# Side chain by side chain: a nanobody against thiamine diphosphokinase

The target, a thiamine diphosphokinase from the Terrabacteria group: MIIKIVCNGEDSFSKLYSHDDNEFIIGVDGGCKVLIDNNVDIDLAMGDFDSFPLEEARKYTKHILVLRKDKDKSDLDMVLDQVHTLYDVTKIIIYNATGGRLDHYHGIINALCKEEKYPIEVVNATNYITTFYGEKEFVNDGYKYFSFFALEDNTIITIVDFKYQIQSHTLNRFDNLCLSNELENKGVVRTNKKIIMYKSK

The starting nanobody: QVQLVESGGGLVQAGGSLRLSCAASGSTRSFIYYGWYRQAPGKERELVAAILTGFGLTYYADSVKGRFTISRDNAKNTVYLQMNSLKPEDTAVYYCAAGRRAYRPNYWGQGTQVTVSS

Here is the predicted structure of the unmutated complex.
């Protein structure tokens, strides 16, 4: 099952969304309006509903979870905690979560990097962000730049058939060596530990 | 091959109680949504109560709030509708529905008749 979470940040949802038969759609606060405006059904509405009225959400979905009064967690953290209770989640896609405050962006990256049960994808008009471990094949899919960062020291990375190639290189946290690679056709990246990966336009 | 089998319907006097059961069998592991629907003669099928499994979220139609309770037994893979303080207007065929999408259950039971006499 693919969980699709729609937030109320900078809107690129209509350009990025495609239907999946196995999807489950969560609207977060004003992300509910984005879904309504795009004629996408809402399976579950979540949030504090301060900026998007609860009565408005009730017109479009019968399933509402009010997230209130957790000083230690963001709204997205609480949504991700709720998703942890589900069976057979294969991935999460998060739309419209970026484009605002950069401290919120840092929190999103923390959530993406700490997740171990399934991959989390964060998408906007110009970026695709995820983590992976092991071997991943890449194709020229309309992104110009491919960036890889170690999440812990002593990460071994191999990059084949990209513009800049590396064989069994030790990549440490905060190393920018693998920033802004490029791909002509197909390539492979292999790691011994989980890394964060960006595709950028 | 998912099957939903309702049971527990029947005739009851107004103010009485019934408990409906929906036994789910087959490949039901991915189901998030279970709902009870009802259809009275000459009326459209309406959602009465629903549960999103794993979230612990329940929904009730205004006409049944405080009288009906939906619950699930995970070990038995069974969803229940406890119906208390029954009224003649609760008379309908009650259907169990389930799936992955909250608005579009993929599977339906055959229904069980509930008749509330005055």
């Amino acid at each position: 099952m693919i969980i699709k979470i729609v937030c109320n940040g900078e809107d690129s949802f209509s350009k990025l969304y495609s239907h999946d038969d196995n999807e489950f759609i969560i609207g977060v606060d004003g992300g509910c309006k984005v879904l309504i405006d795009n004629n996408v059904d809402i399976d579950l509405a979540m949030g504090d509903f301060d900026s998007f009225p609860l009565e408005e959400a009730r017109k479009y979905t019968k399933h509402i979870l009010v997230l209130r009064k957790d000083k230690d967690k963001s709204d997205l953290d609480m949504v991700l905690d709720q998703v942890h209770t589900l069976y057979d989640v294969t991935k999460i896609i998060i739309y419209n979560a970026t484009g605002g405050r950069l401290d919120h962006y840092h929190g999103i990256i923390n959530a993406l990097c700490k997740e171990e049960k399934y991959p989390i994808e964060v998408v906007n008009a110009t970026n695709y962000i995820t983590t992976f471990y092991g071997e991943k094949e890449f194709v020229n899919d309309g992104y110009k730049y491919f960036s890889f960062f170690a999440l812990e020291d002593n990460t071994i990375i191999t990059i084949v058939d990209f513009k800049y190639q590396i064989q069994s290189h030790t990549l440490n946290r905060f190393d920018n060596l693998c920033l802004s690679n490029e791909l002509e056709n197909k390539g492979v990246v292999r790691t011994n530990k989980k890394i964060i990966m960006y595709k950028s336009k | 091959q998912v099957q939903l089998v309702e049971s527990g319907g029947g005739l009851v006097q107004a103010g009485g109680s019934l408990r409906l059961s929906c036994a789910a069998s087959g490949s039901t592991r991915s189901f998030i949504y279970y709902g009870w629907y009802r259809q009275a003669p000459g009326k459209e099928r309406e959602l009465v109560a629903a549960i999103l499994t794993g979230f612990g979220l329940t929904y009730y139609a205004d006409s049944v709030k405080g009288r009906f309770t939906i619950s699930r037994d995970n070990a038995k893979n069974t969803v229940y509708l406890q119906m208390n303080s029954l009224k003649p207007e609760d008379t309908a065929v009650y259907y169990c529905a389930a799936g992955r999408r909250a608005y579009r259950p993929n599977y339906w039971g055959q229904g069980t008749q509930v008749t509330v006499s005055s």

The site had a hydrophobic patch, including target F24, L44 and L86, which the nanobody met with I32 from CDR1 and L52, F55 and L57 from CDR2. Beside it, the target's acidic E23, D41 and D43 faced CDR3, while its K62 and H63 lay against CDR2 and the framework. Numbering runs sequentially along each chain, with no antibody scheme.

All structures and binding effects here are model predictions, so experiments might show something different. Each design was built on the running best and compared with it.

## The acidic edge and the patch's rim

The first design was T53M/R101Y, and predicted affinity worsened. No reliable pose emerged. Binder T53 had only grazed target L86, but R101 had formed salt bridges with target E23 and D43. Losing that positive charge is a plausible cause, though the two swaps were not separated.

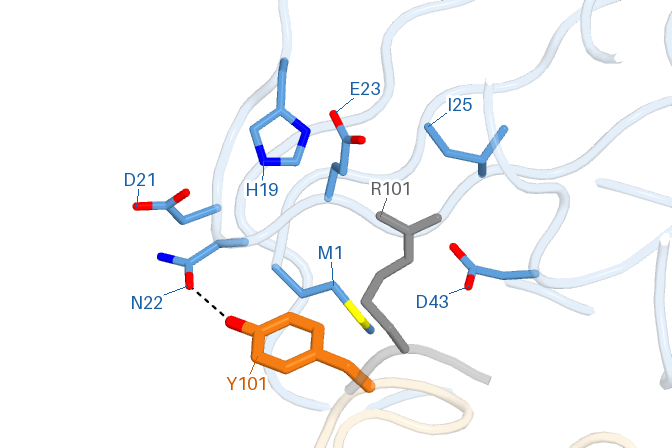
R101Y near target E23, I25 and D43, with the old side chain in gray, the new one in orange and target residues in blue. Throughout, dashed lines are the polar contacts of just the one model drawn; only those that persist from model to model count as bonds in the text.

With I32V/L57I, computed affinity showed no real departure from the running best. Binder V32 still touched target M1 and F24, while I57 kept target L44 and L65 and added H63. These conservative swaps preserved the hydrophobic contacts, and the starting nanobody remained the running best.

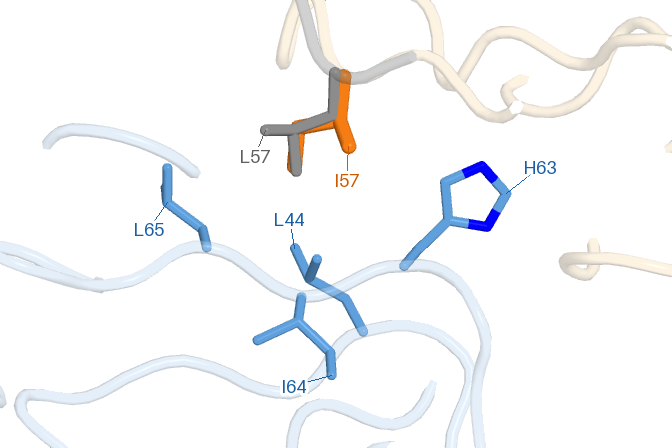
L57I beside target L44, H63 and L65.

## CDR1 and CDR2 across the site

Y33E improved predicted binding and became the running best. The binder's tyrosine had hardly reached target H63, whereas glutamate hydrogen-bonded to it and formed a salt bridge with target K62. A carboxylate seems well suited to this basic, polar spot.

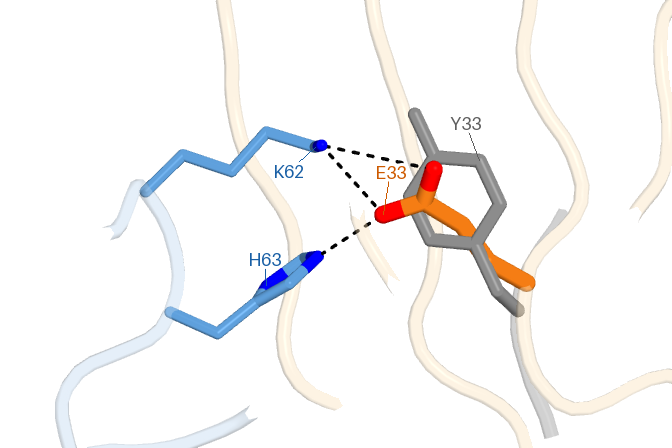
Y33E with target K62 and H63.

As a result of I32M, modelled affinity increased, and the swap was carried forward. Binder M32 kept the contacts with target M1 and F24 and also reached L86. Methionine's longer, flexible chain probably covered more of the patch than branched isoleucine could.

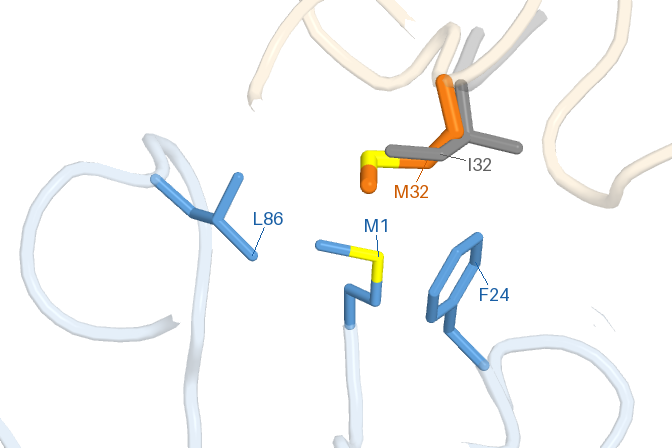
I32M with target M1, F24 and L86.

Engineered into the running best, A50S/F55L/Y59F loosened predicted binding. Binder position 50 stayed marginal, and F59 lay against target K62 as tyrosine had. The larger change was at binder 55, where leucine retained target Q82 and L86 but lost F24, L44 and M46. Binder L52 also lost F24 and L44. The smaller side chain at 55 is the likeliest cause, although it was not tested alone.

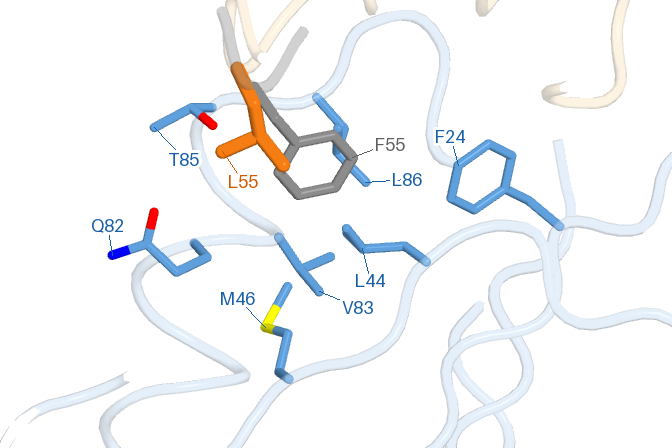
F55L among target F24, L44, M46, Q82 and L86.

Next came M32G, and expected affinity worsened sharply. The complex no longer had a dependable pose. Glycine removed the side chain that had covered target M1, F24 and L86, and may also have made CDR1 floppier.

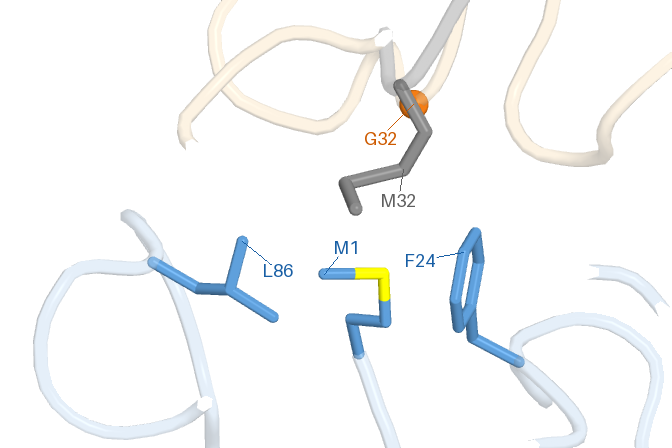
M32G near target M1, F24 and L86.

## CDR3 around target D43

A102S/Y103T gave a predicted improvement and became the running best. Binder A102 had already made a backbone hydrogen bond to target D43. Serine kept it, added bonds to D43's side chain and backbone, and used its own backbone to bond to target K62. Meanwhile, binder 103 gave up tyrosine's contacts with target T61, K62 and H63, and threonine settled against D41. The serine's bonds could explain the gain, but the swaps arrived together.

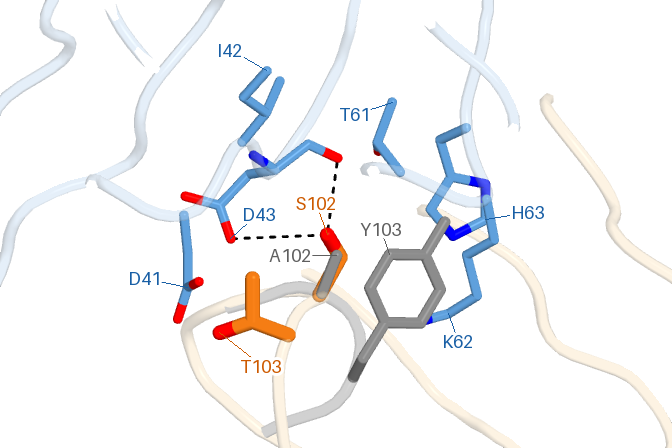
A102S/Y103T with target D41, D43, T61, K62 and H63.

## CDR2 and the hydrophobic patch

With F55Y, modelled binding deteriorated against the running best. The binder's tyrosine hydrogen-bonded to the backbone of target Q82 but lost contact with F24 and M46. Accommodating the hydroxyl may have shifted the ring, costing more in packing than the bond repaid.

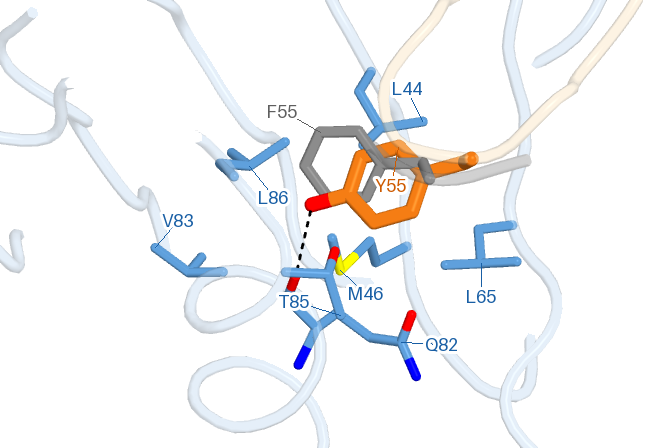
F55Y with target L44, M46, Q82 and L86.

As a result of T28I/L57S/N106D, predicted affinity decreased steeply. Binder I28 only brushed target Y87, D106 made no lasting contact, and S57 exchanged packing on target L65 for a hydrogen bond to H63. Elsewhere, binder S30 moved against target L86 and Y87, while M32 lost M1, F24 and L86. That suggests CDR1 had rearranged, though no single swap could be blamed.

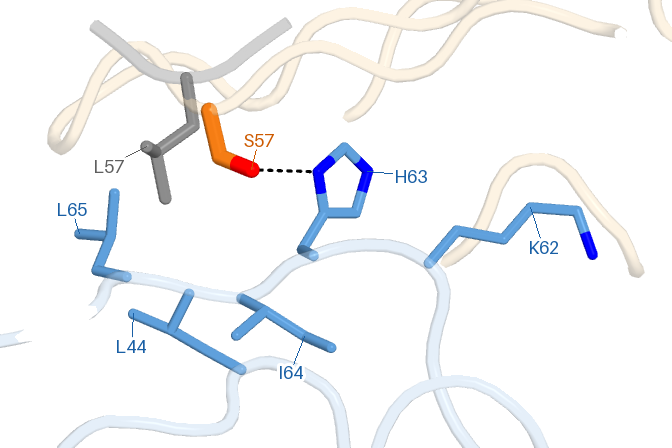
L57S near target L44, H63 and L65.

Introduced into the running best, F55Y/L57A greatly loosened computed binding. No convincing pose remained. Tyrosine at binder 55 had already been unfavorable alone, and alanine at 57 could offer neither leucine's reach to target L65 nor a side-chain hydrogen bond, which may have compounded the loss.

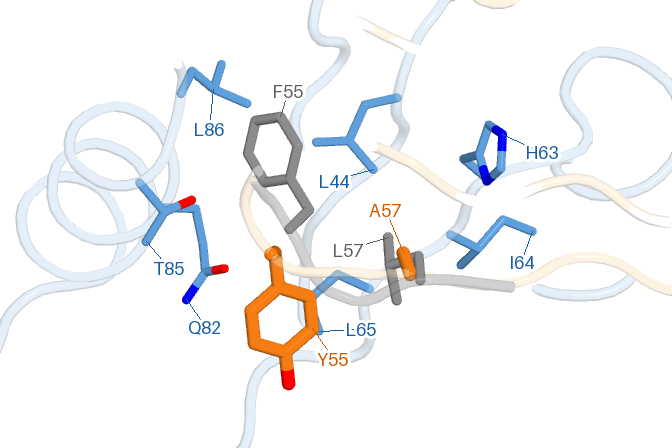
F55Y/L57A near target L44, H63, L65, Q82 and L86.

The next design was F31I/L57S/P105V, and predicted affinity improved, making it the running best. Binder positions 31 and 105 had no steady target contact before or after. S57 again hydrogen-bonded to target H63, and this time F55 gained target I26, L65 and V83 while giving up M46. Perhaps the smaller serine left room for the ring, or the other swaps reshaped the loops. Since L57S had also appeared in a much poorer design, its effect could not be separated from its partners'.

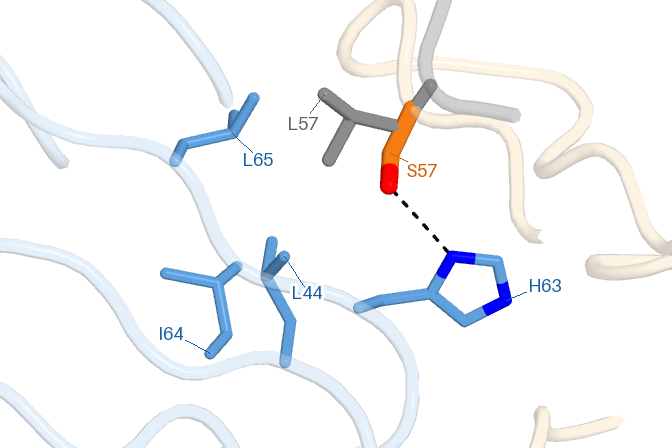
L57S alongside target L44, H63 and L65.

## The polar strip from target D41 to H63

S102D brought a steep decline in expected affinity from the running best. The binder's aspartate kept a backbone hydrogen bond to target D43 but lost serine's other bonds and put a negative charge close to D43's own. Repulsion probably added to the cost of the missing bonds.

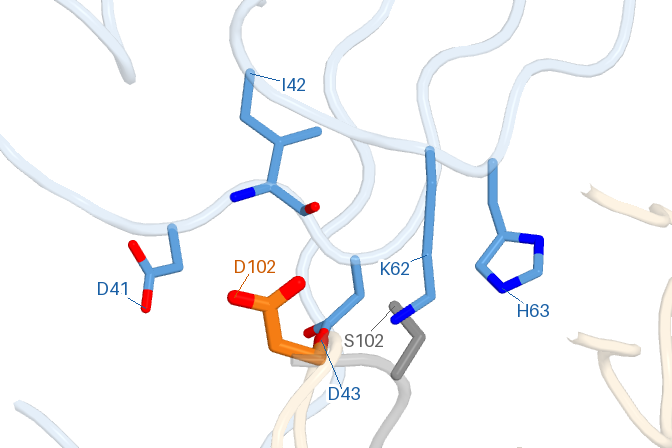
S102D with target D41, D43 and K62.

With G54M/S102K, predicted binding deteriorated badly. Binder M54 packed against target L86, which glycine had only skimmed. K102 lay against target D41 and D43 without forming a salt bridge and lacked the hydroxyl's bonds, while neighboring R101 lost its salt bridge to D43. Lysine may have crowded the spot despite its complementary charge, though replacing a loop glycine could also have hurt.

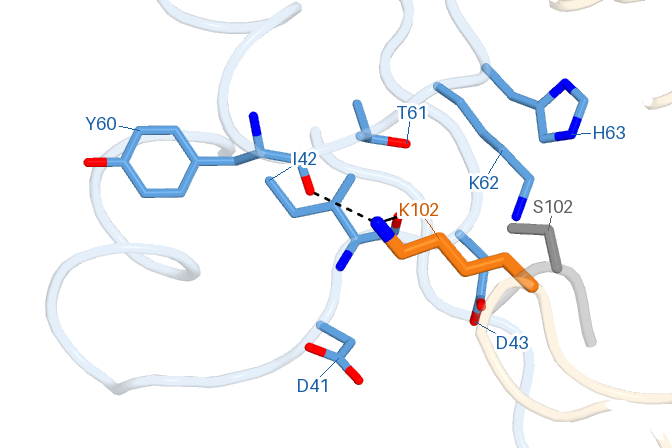
G54M/S102K's lysine swap, S102K, near target D41, D43 and K62.

After T58H, computed affinity held about level, and the swap was not kept. Both side chains at binder 58 made only glancing contact with target H63, so there was apparently little to gain or lose.

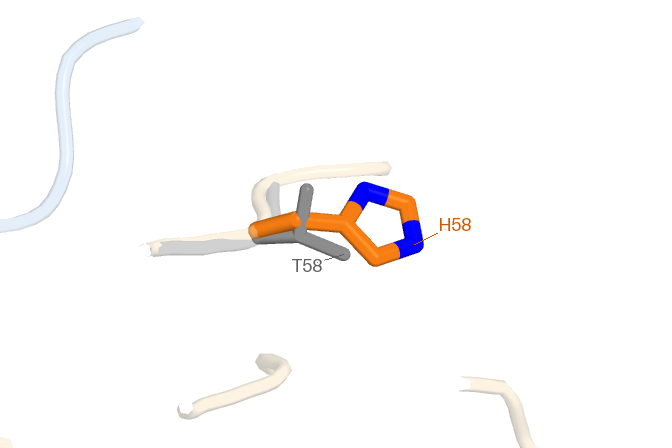
T58H, with no target residue close enough to be drawn.

Engineered into the running best, E33Y/G56N/T103Y markedly loosened predicted binding. Binder Y33 gave up the salt bridge to target K62 and the hydrogen bond to H63, and N56 found no steady contact. Y103 hydrogen-bonded to target K62 and H63, but binder S102 lost a bond to D43. Undoing Y33E, which had helped alone, probably accounted for part of the drop.

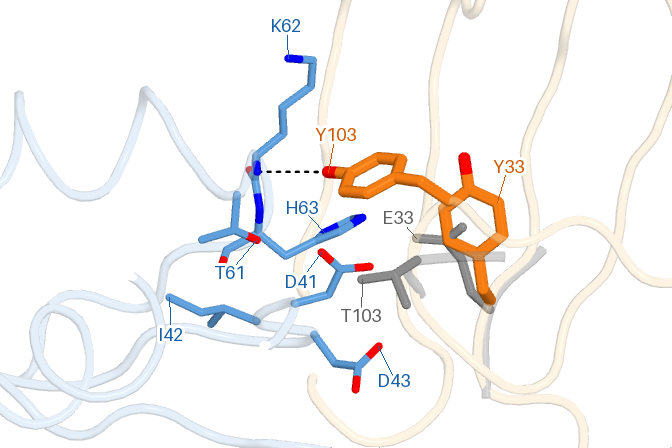
E33Y/T103Y with target D41, D43, K62 and H63.

## What this target wants

The overall best carried F31I/I32M/Y33E/L57S/A102S/Y103T/P105V. It had a confidently modelled interface and was predicted to bind far better than the starting nanobody.

Its sequence: QVQLVESGGGLVQAGGSLRLSCAASGSTRSIMEYGWYRQAPGKERELVAAILTGFGSTYYADSVKGRFTISRDNAKNTVYLQMNSLKPEDTAVYYCAAGRRSTRVNYWGQGTQVTVSS

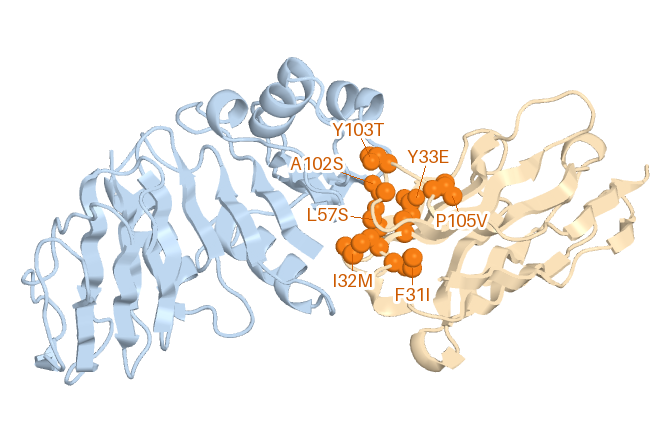
The final complex, with the target in pale blue, the binder in pale orange and side chains that differ from the start as orange spheres.

On the hydrophobic patch, the predictions favor phenylalanine at binder 55, supported by L52, and a long nonpolar side chain such as methionine at binder 32 to span target M1, F24 and L86. They argue against glycine at 32, tyrosine at 55 and, less certainly, leucine at 55.

On the polar side, they favor glutamate at binder 33 for target K62 and H63, and keeping R101 for target E23 and D43. Binder 102 appears to need a small, neutral side chain, with serine beside T103 the best pairing tried. Designs with either charge at 102 fared far worse. Serine at binder 57 can bond to target H63, but its value seems to depend on the surrounding loops.